# Remodelling a minibinder against a VOC family protein

The target was a VOC family protein from a Dehalococcoidia bacterium.

Target sequence: MAVYSPPSALLQVAQRVDNLDRAIAFYSKTLGLPLMAKFDPPGLAFINLSGVRVMLDAVAEGEVPGAILYLRVDDIQDSYRNLRQRGVEFAGEPHMINRDDAGLFGPKGMEEWMAFFKDSEGNTLAIASRAVPSS

Starting binder: LRRLRDDGDIEFESHAEMGDEEYVVYMRIRKSDDRVRLSMSARPADDDEDPPSIESFWDLPADVTRRELRTAIGFFALNALPEFEEARRRRRR

The two are predicted to dock like this:
Amino acid sequence: MAVYSPPSALLQVAQRVDNLDRAIAFYSKTLGLPLMAKFDPPGLAFINLSGVRVMLDAVAEGEVPGAILYLRVDDIQDSYRNLRQRGVEFAGEPHMINRDDAGLFGPKGMEEWMAFFKDSEGNTLAIASRAVPSS
Amino acid sequence: LRRLRDDGDIEFESHAEMGDEEYVVYMRIRKSDDRVRLSMSARPADDDEDPPSIESFWDLPADVTRRELRTAIGFFALNALPEFEEARRRRRR
């Protein structure tokens, strides 16, 4: 019957900001969410929202006004294939964007793969997977 | 990123914060026909000793988008900084 497994969680949100330090103050002080790291340039910060990573991105092109939702899937290649069959146009094939060698978000060596697409309204989204290494 | 498309090579210095520590990060992004290579080294901001010679790198497919690249830069730095700090501590023993 159904071979398709829908996305199961939100892994990350990329939030475009105009002023990085002002945004960090809002998220970390006003909202009280832990700041994980800041890198400036290129103008990035990572906020921890109970395991969901909020990436503050100061140098958005301004062409994409909305946030980017990264939707968790278990098998990114399978999800990529199934979503293409459902009519989704991806910007590219899935890529491994992170290998968490330091174990910041889980077991060391966890692979994070992503593939980007647009919804029916032109908003950018991603599917993303975390593949834990065998212990 | 315009310079990366034109020259295939970008270098910059970043100020980084992670936990209670501050770092100076030296980042390079180099594009070739088949990949984009990120490389970095770092030193604690309060340590003016010679920067560590240790360099970390990460290779991405040549067809990465600007958005993927920005995300990957963040992850690369997050993973590399603790390793530079651990390597520093080991040398100090």
């Amino acid at each position: 019957m159904a071979v398709y497994s829908p996305p199961s969680a939100l892994l990350q949100v990329a939030q475009r900001v105009d002023n990085l330090d002002r945004a960090i103050a809002f998220y970390s002080k006003t909202l009280g969410l832990p700041l994980m790291a800041k890198f400036d340039p290129p103008g990035l910060a990572f906020i921890n929202l109970s395991g969901v990573r909020v990436m503050l991105d100061a140098v958005a092109e301004g062409e994409v006004p909305g946030a980017i939702l990264y939707l968790r899937v278990d098998d990114i290649q399978d999800s990529y294939r199934n979503l293409r069959q459902r009519g989704v146009e991806f910007a590219g094939e899935p890529h491994m964007i992170n290998r968490d060698d330091a174990g910041l978000f889980g077991p060391k060596g966890m692979e994070e793969w992503m593939a980007f697409f647009k919804d029916s309204e032109g908003n950018t989204l991603a599917i993303a997977s975390r593949a834990v290494p065998s212990s | 990123l315009r310079r990366l498309r034109d020259d295939g090579d970008i270098e910059f210095e970043s100020h980084a914060e992670m936990g209670d520590e501050e770092y100076v990060v030296y980042m390079r992004i180099r594009k070739s026909d088949d990949r984009v290579r990120l490389s970095m080294s770092a030193r604690p901001a309060d340590d003016d000793e010679d920067p560590p010679s240790i360099e970390s790198f990460w290779d991405l497919p040549a067809d990465v988008t600007r958005r993927e690249l920005r995300t990957a830069i963040g992850f690369f730095a997050l993973n590399a900084l603790p390793e530079f700090e651990e390597a520093r501590r080991r040398r100090r023993r």

All structures and outcomes here were computed, and none was confirmed by experiment.

## Step 1: Met18Ile + Glu68Lys

Met18, on the binder's first strand, rested against target Ala37. Glu68, on its helix, hydrogen-bonded to target His95 and lay against Ile97 and Phe116.

With these replacements, the predicted association deteriorated, and the starting design stayed. The variant could not be placed reliably. Losing the bond to His95 was a plausible cause, since lysine cannot accept a hydrogen bond, but neither replacement was tested alone.

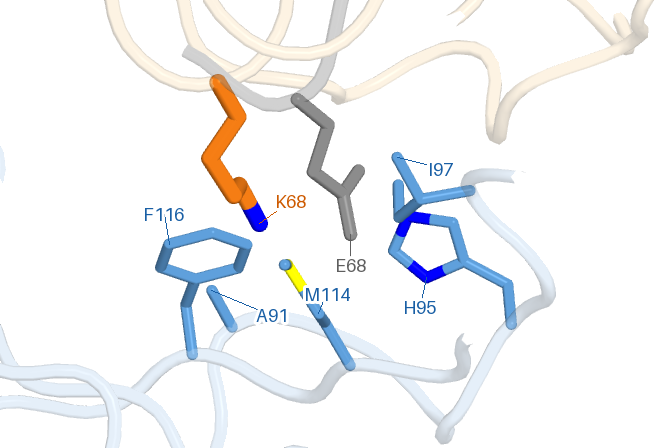
Glu68Lys beside target His95, Ile97 and Phe116, with the old side chain gray, the new one orange and target residues blue. In every panel, a dashed line is a polar contact in that particular model; the description keeps to bonds found in a majority of the models.

## Step 2: Leu60Ile + Glu83Lys

Leu60, on the binder's fourth strand, only grazed target Met96, while helix residue Glu83 sat near the like charge of target Asp101.

The prediction showed essentially no change from the best design so far, and the pair was dropped. Ile60 found no steady partner. Lys83 formed a salt bridge with Asp101, but an ion pair must compete with water, which may be why it brought no evident gain.

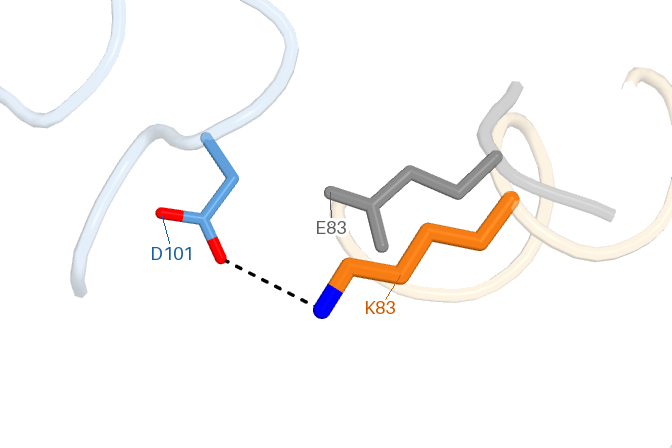
Glu83Lys next to target Asp101.

## Step 3: Glu13Gln + Arg67Leu + Ala77Val

Binder Glu13, on the first strand, brushed target Pro41. On the helix, Arg67 lay against target Ile68 and Phe116, and Ala77 against Phe39.

Binding was predicted to be about untouched, and the replacements were not kept. Each new side chain met the same partners, although binder Leu81 lost target Phe39. Arg67 had probably served mainly as a nonpolar surface, which leucine could also supply.

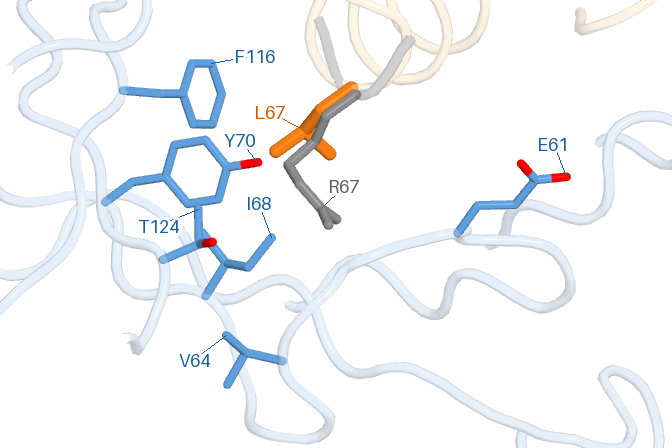
Arg67Leu with target Ile68, Tyr70 and Phe116.

## Step 4: Glu17Tyr + Asn79His

Glu17, on the binder's first strand, held target Lys38 through both a backbone hydrogen bond and a salt bridge. Helix residue Asn79 hydrogen-bonded to target Asn98 and to the backbone of Arg99, Asp101 and Ala102.

The variant was modelled as affinity-reducing and was discarded. No dependable pose emerged. Tyrosine could not have kept the salt bridge, and histidine may have fitted the target backbone less well than a small amide.

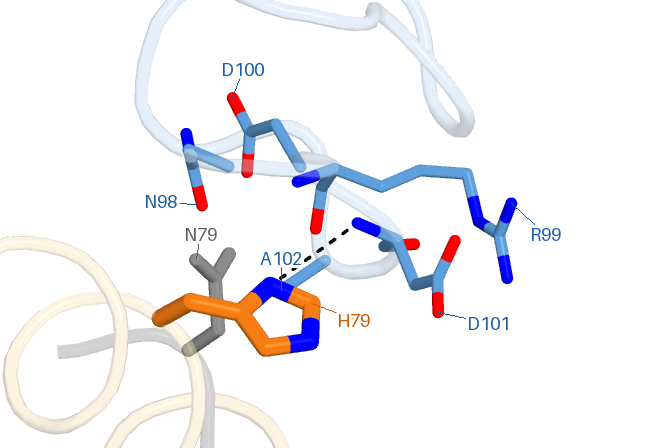
Asn79His beside the target stretch from Asn98 to Ala102.

## Step 5: His15Arg + Arg66Ile + Phe75Asp

Binder His15, on the first strand, paired its backbone with target Asp40. On the helix, Arg66 had no lasting contact, whereas Phe75 sat among target Arg53, Ile97, Asn98, Phe105 and Met114.

Computed binding came out far weaker than for the best design so far, which stood. The variant's position was uncertain, but the likeliest culprit was Asp75, which put a charge where a large hydrophobic ring had packed.

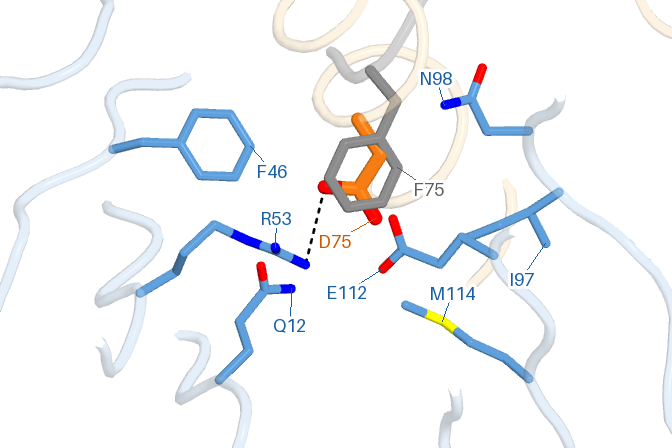
Phe75Asp among target Phe46, Arg53, Ile97 and Met114.

## Step 6: Pro61Ile + Leu78Asp

Pro61, in a binder loop, leaned on target His95. Helix residue Leu78 occupied a hydrophobic patch formed by target Ala37, Phe39, Phe46 and Leu104.

Predicted affinity fell steeply, and both replacements were rejected. The binder had no well-defined placement. Stripping water from a carboxylate in such a greasy site should be costly, though losing the proline's restraint on the loop could also have mattered.

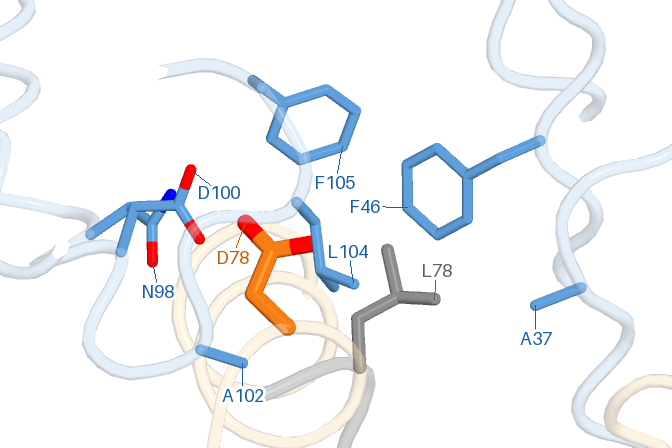
Leu78Asp, laid onto the earlier design's pose, with target Ala37, Phe46, Leu104 and Phe105.

## Step 7: Glu17Ala + Gly74Asn

Binder Glu17 was the salt-bridge partner of target Lys38, and Gly74, on the helix, made glancing contact with target Phe39, Leu44 and Phe46.

With this pair, the modelled association deteriorated badly, so the starting design remained. There was no trustworthy pose to inspect. Alanine removed the charge facing Lys38, and asparagine may have wedged a polar group between the helix and a nonpolar surface.

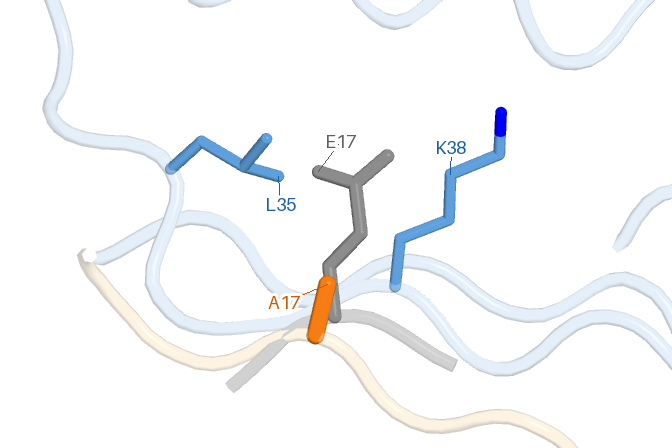
Glu17Ala near target Leu35 and Lys38.

## Step 8: Arg66Asp + Thr71His

Both positions lay on the binder's helix, where Arg66 had no regular partner and Thr71 touched target Ile97 and Met114.

The variant was predicted to be roughly level with the best design so far and was not adopted. Asp66 stayed unengaged. His71 hydrogen-bonded to target Gln12 and Tyr70 and lay against Met55 and Met114. The new bonds perhaps only repaid the cost of burying a larger polar group.

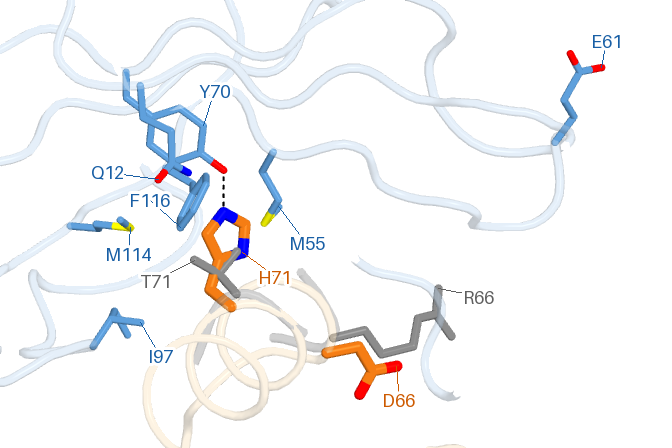
Thr71His + Arg66Asp with target Gln12, Met55, Glu61 and Tyr70.

## Step 9: Phe75Leu

The ring of binder Phe75 reached from the helix to target Arg53, Ile97, Asn98, Phe105 and Met114.

Binding was predicted to improve, and this became the best design so far. Leu75 kept Arg53 and Asn98 and met target Phe46. Binder Trp58 gained packing and a hydrogen bond at target Ile97, and binder Ser14 bonded to the backbone of target Asp40, although binder Asn79 lost its bonds to Asn98 and Arg99. The smaller hydrophobic side chain may have let the surrounding interface settle better.

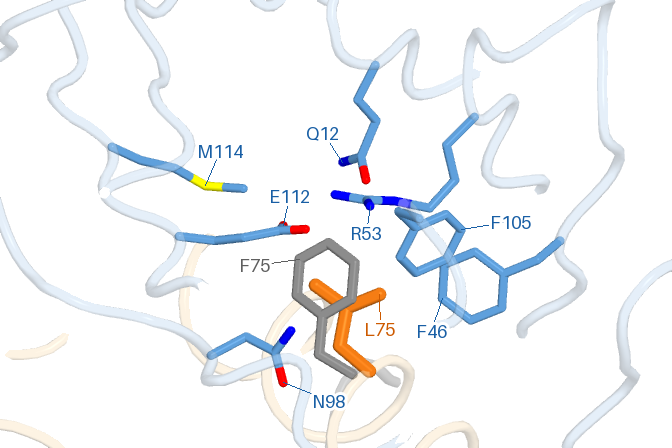
Phe75Leu among target Phe46, Arg53, Asn98 and Phe105.

## Step 10: His15Asp

Binder His15 engaged target Asp40 through a hydrogen bond between the two backbones.

The replacement was affinity-neutral in the prediction and was not carried forward. Asp15 made the same bond, suggesting that the strand pairing depended little on this side chain.

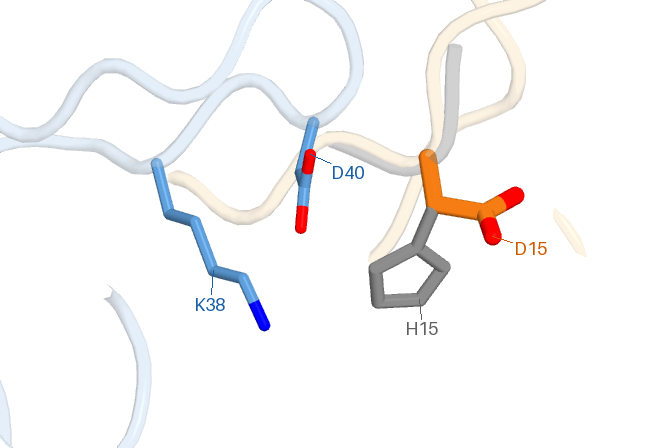
His15Asp opposite target Lys38 and Asp40.

## Step 11: Leu78Ser + Asn79His + Glu83Ile

Along the binder's helix, Leu78 covered the patch around target Phe39 and Phe46, Asn79 bonded to the backbone of target Asp101 and Ala102, and Glu83 lay near Asp101.

Predicted binding came out far weaker than for the best design so far, and the set was discarded. The binder shifted: Ser78 only skimmed the patch, His79 and Ile83 held no steady contacts, and Trp58 left target Met96 and Ile97. Removing neighbouring hydrophobic and polar anchors together probably loosened this part of the helix.

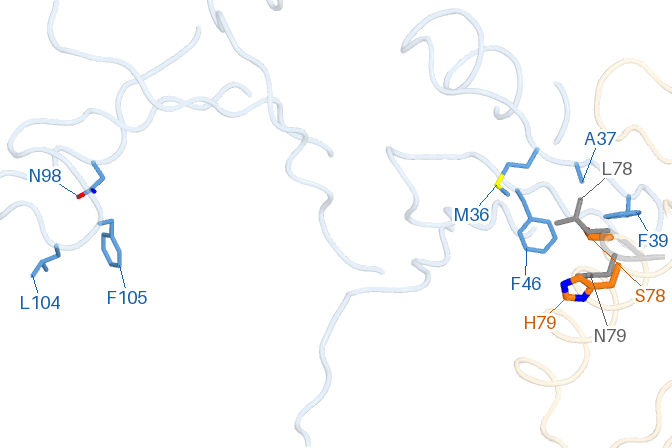
Leu78Ser + Asn79His with target Phe39, Phe46, Asn98 and Leu104.

## Step 12: Arg70Ser + Gly74Ala + Asn79Ser

On the binder's helix, Arg70 formed a salt bridge with target Asp57 and bonded to the backbone of Pro42. Gly74 lay lightly over target Phe46 and its neighbours, and Asn79 held the target loop at Asp101 and Ala102.

Computed affinity dropped sharply, and none of these was kept. Ala74 gained packing against Phe46, but Ser70 lost its hold and Ser79 scarcely reached the loop. Serine was probably too short for either polar role, and the alanine's own effect could not be separated.

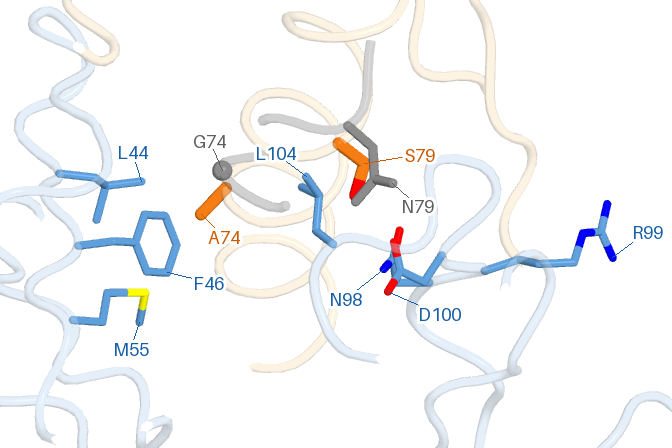
Asn79Ser + Gly74Ala with target Leu44, Phe46, Asn98 and Asp100.

## Step 13: His15Asp + Arg70Lys

Binder His15 paired with the backbone of target Asp40. Binder Arg70, besides its polar contacts with target Pro42 and Asp57, rested on Val59.

With these replacements, the predicted association improved, and both joined Leu75 in the best design so far. Asp15 preserved the pairing. Lys70 retained the salt bridge and the Pro42 bond, added a hydrogen bond to the backbone of target Ala58, and met Leu44. Because His15Asp alone had been neutral, the gain likely came from lysine, whose compact charged tip may have fitted better between the carboxylate and the backbone carbonyls.

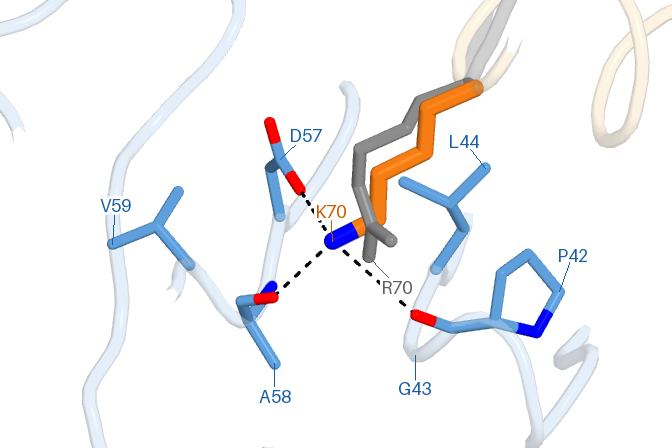
Arg70Lys among target Pro42, Leu44, Asp57 and Ala58.

## Step 14: Phe12Gln + Leu75Phe + Leu78Met

Phe12, on the binder's first strand, lay on target Pro41. Binder Leu75 touched target Phe46, Arg53 and Asn98, and binder Leu78 touched Phe39, Phe46, Leu104 and Phe105.

Binding was predicted to be severely compromised, and the variant was rejected. Gln12 still met Pro41, and both Phe75 and Met78 reached more of the target. However, binder Ser14 and Asn79 lost hydrogen bonds to the target backbone, and Leu60 left target Ile97. Restoring Phe75 undid an earlier gain, and added bulk may have held the binder away, but the blame could not be apportioned.

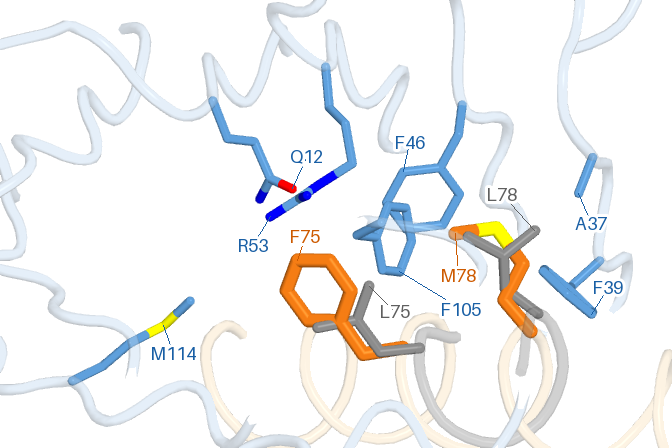
Leu75Phe + Leu78Met with target Phe39, Phe46, Arg53 and Phe105.

## Step 15: Thr71His

By now, Thr71 on the binder's helix sat against target Met55 and Met114.

The replacement was computed to reduce affinity, so threonine stayed. His71 hydrogen-bonded to target Asp57 and Tyr70, but binder Trp58, Asp63 and Arg67 lost contacts with target Arg99, His95 and Phe116, respectively. The ring apparently made local bonds at its neighbours' expense. It had been tolerated in step 8, alongside Asp66, Arg70 and Phe75, so its cost probably depended on context.

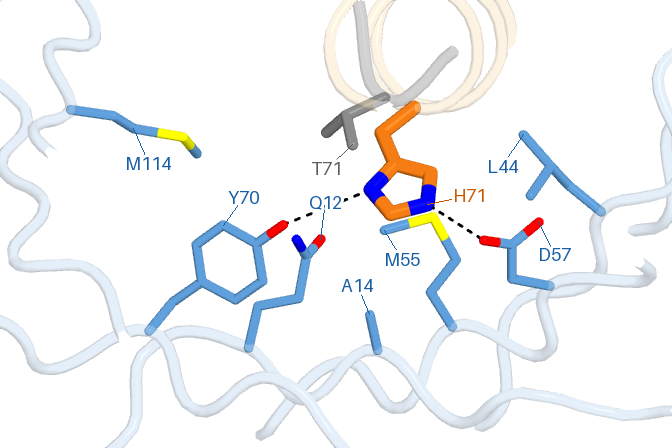
Thr71His with target Met55, Asp57, Tyr70 and Met114.

## Step 16: Glu17Asp + Asp63Asn + Leu81Lys

Binder Glu17 lay along target Lys38 and paired with its backbone. Loop residue Asp63 hydrogen-bonded to target His95, and helix residue Leu81 touched target Phe39.

Modelled binding came out far weaker than for the best design so far, which was retained. Asp17 kept only the backbone bond, Asn63 let go of His95, and Lys81 merely brushed target Met36. Even conservative replacements had shed contacts, and the losses at separate sites plausibly added up.

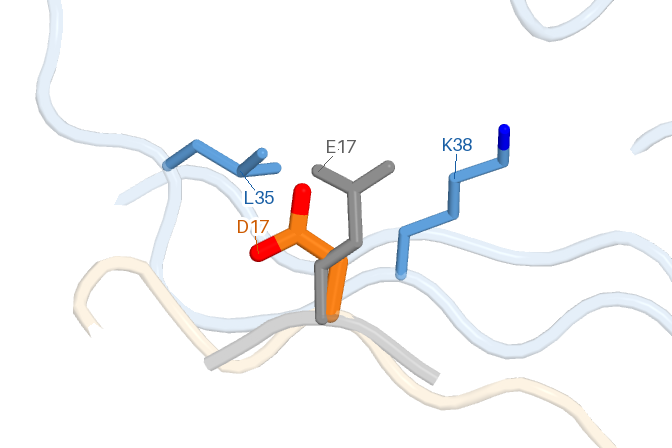
Glu17Asp near target Leu35 and Lys38.

## Step 17: Trp58Ile + Leu78Met + Glu83Leu

Trp58, on the binder's fourth strand, covered target Met96 through Arg99 and bonded to the backbone of Ile97. Binder Leu78 sat in the hydrophobic patch, and Glu83 still faced the negative charge of target Asp101.

Predicted affinity rose, and all three replacements were kept. Ile58 gave up Ile97 but held its other partners, while binder Phe57 gained a backbone hydrogen bond to Arg99. Met78 extended to target Met36 and Ala37, and Leu83 lay against Asp101 and Ala102 without repulsion. Any of these could have helped. Met78 had also appeared in step 14, so it may have suited Leu75 better than Phe75 as a neighbour.

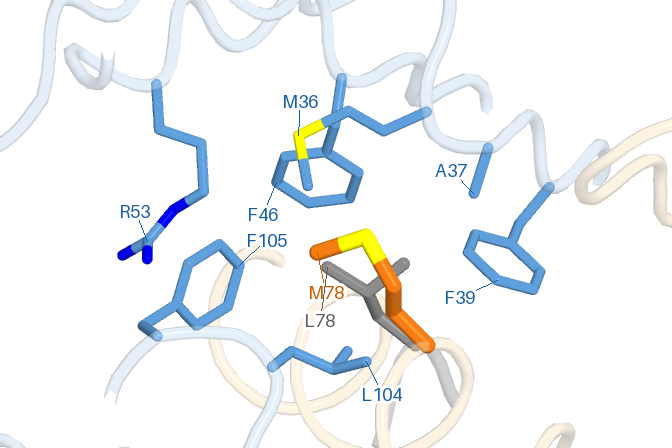
Leu78Met among target Met36, Ala37, Phe39, Phe46, Leu104 and Phe105.

## The resulting design

The design from step 17 was the best overall, with predicted binding far better than at the start. It carried His15Asp + Trp58Ile + Arg70Lys + Phe75Leu + Leu78Met + Glu83Leu.

Final binder: LRRLRDDGDIEFESDAEMGDEEYVVYMRIRKSDDRVRLSMSARPADDDEDPPSIESFIDLPADVTRRELKTAIGLFAMNALPLFEEARRRRRR

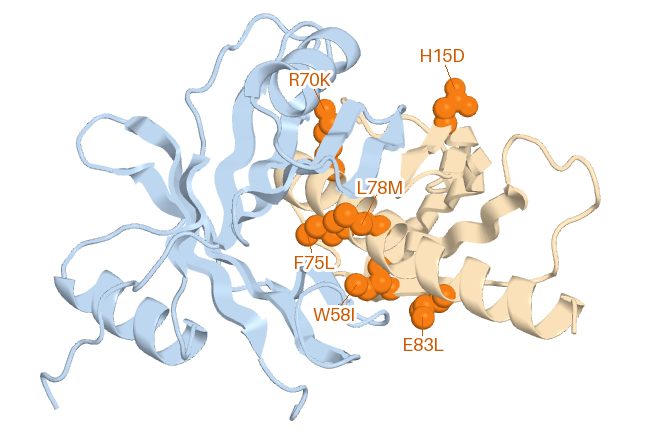
The whole final complex, with the target pale blue, the binder pale orange and side chains that differ from the start as orange spheres.

## What this target wants from a binder

The predictions favored a helix presenting medium-sized hydrophobic side chains to the surface around target Phe39 and Phe46: leucine over phenylalanine at binder position 75, and leucine or methionine at 78. Polar anchors flanked this core, with binder Lys70 at target Asp57 and binder Asn79 at the backbone of the Asp101 loop. The best design also kept small residues at 71 and 74, and used aliphatic ones at 58, 81 and 83, although of these only position 71 was tested alone.

Beside the helix, the favored designs paired the binder's first strand with the backbone of target Lys38 and Asp40, accepting histidine or aspartate at 15 while retaining Glu17. They also kept binder Asp63 and Glu68 facing target His95.

The predictions disfavored variants with aspartate at 75 or 78, serine at 70 or 78, or any replacement of Glu17 or Asn79, though that evidence came from combined replacements. Extra bulk or a new hydrogen bond was not enough for a predicted gain, and was best avoided where it cost the binder its hold elsewhere.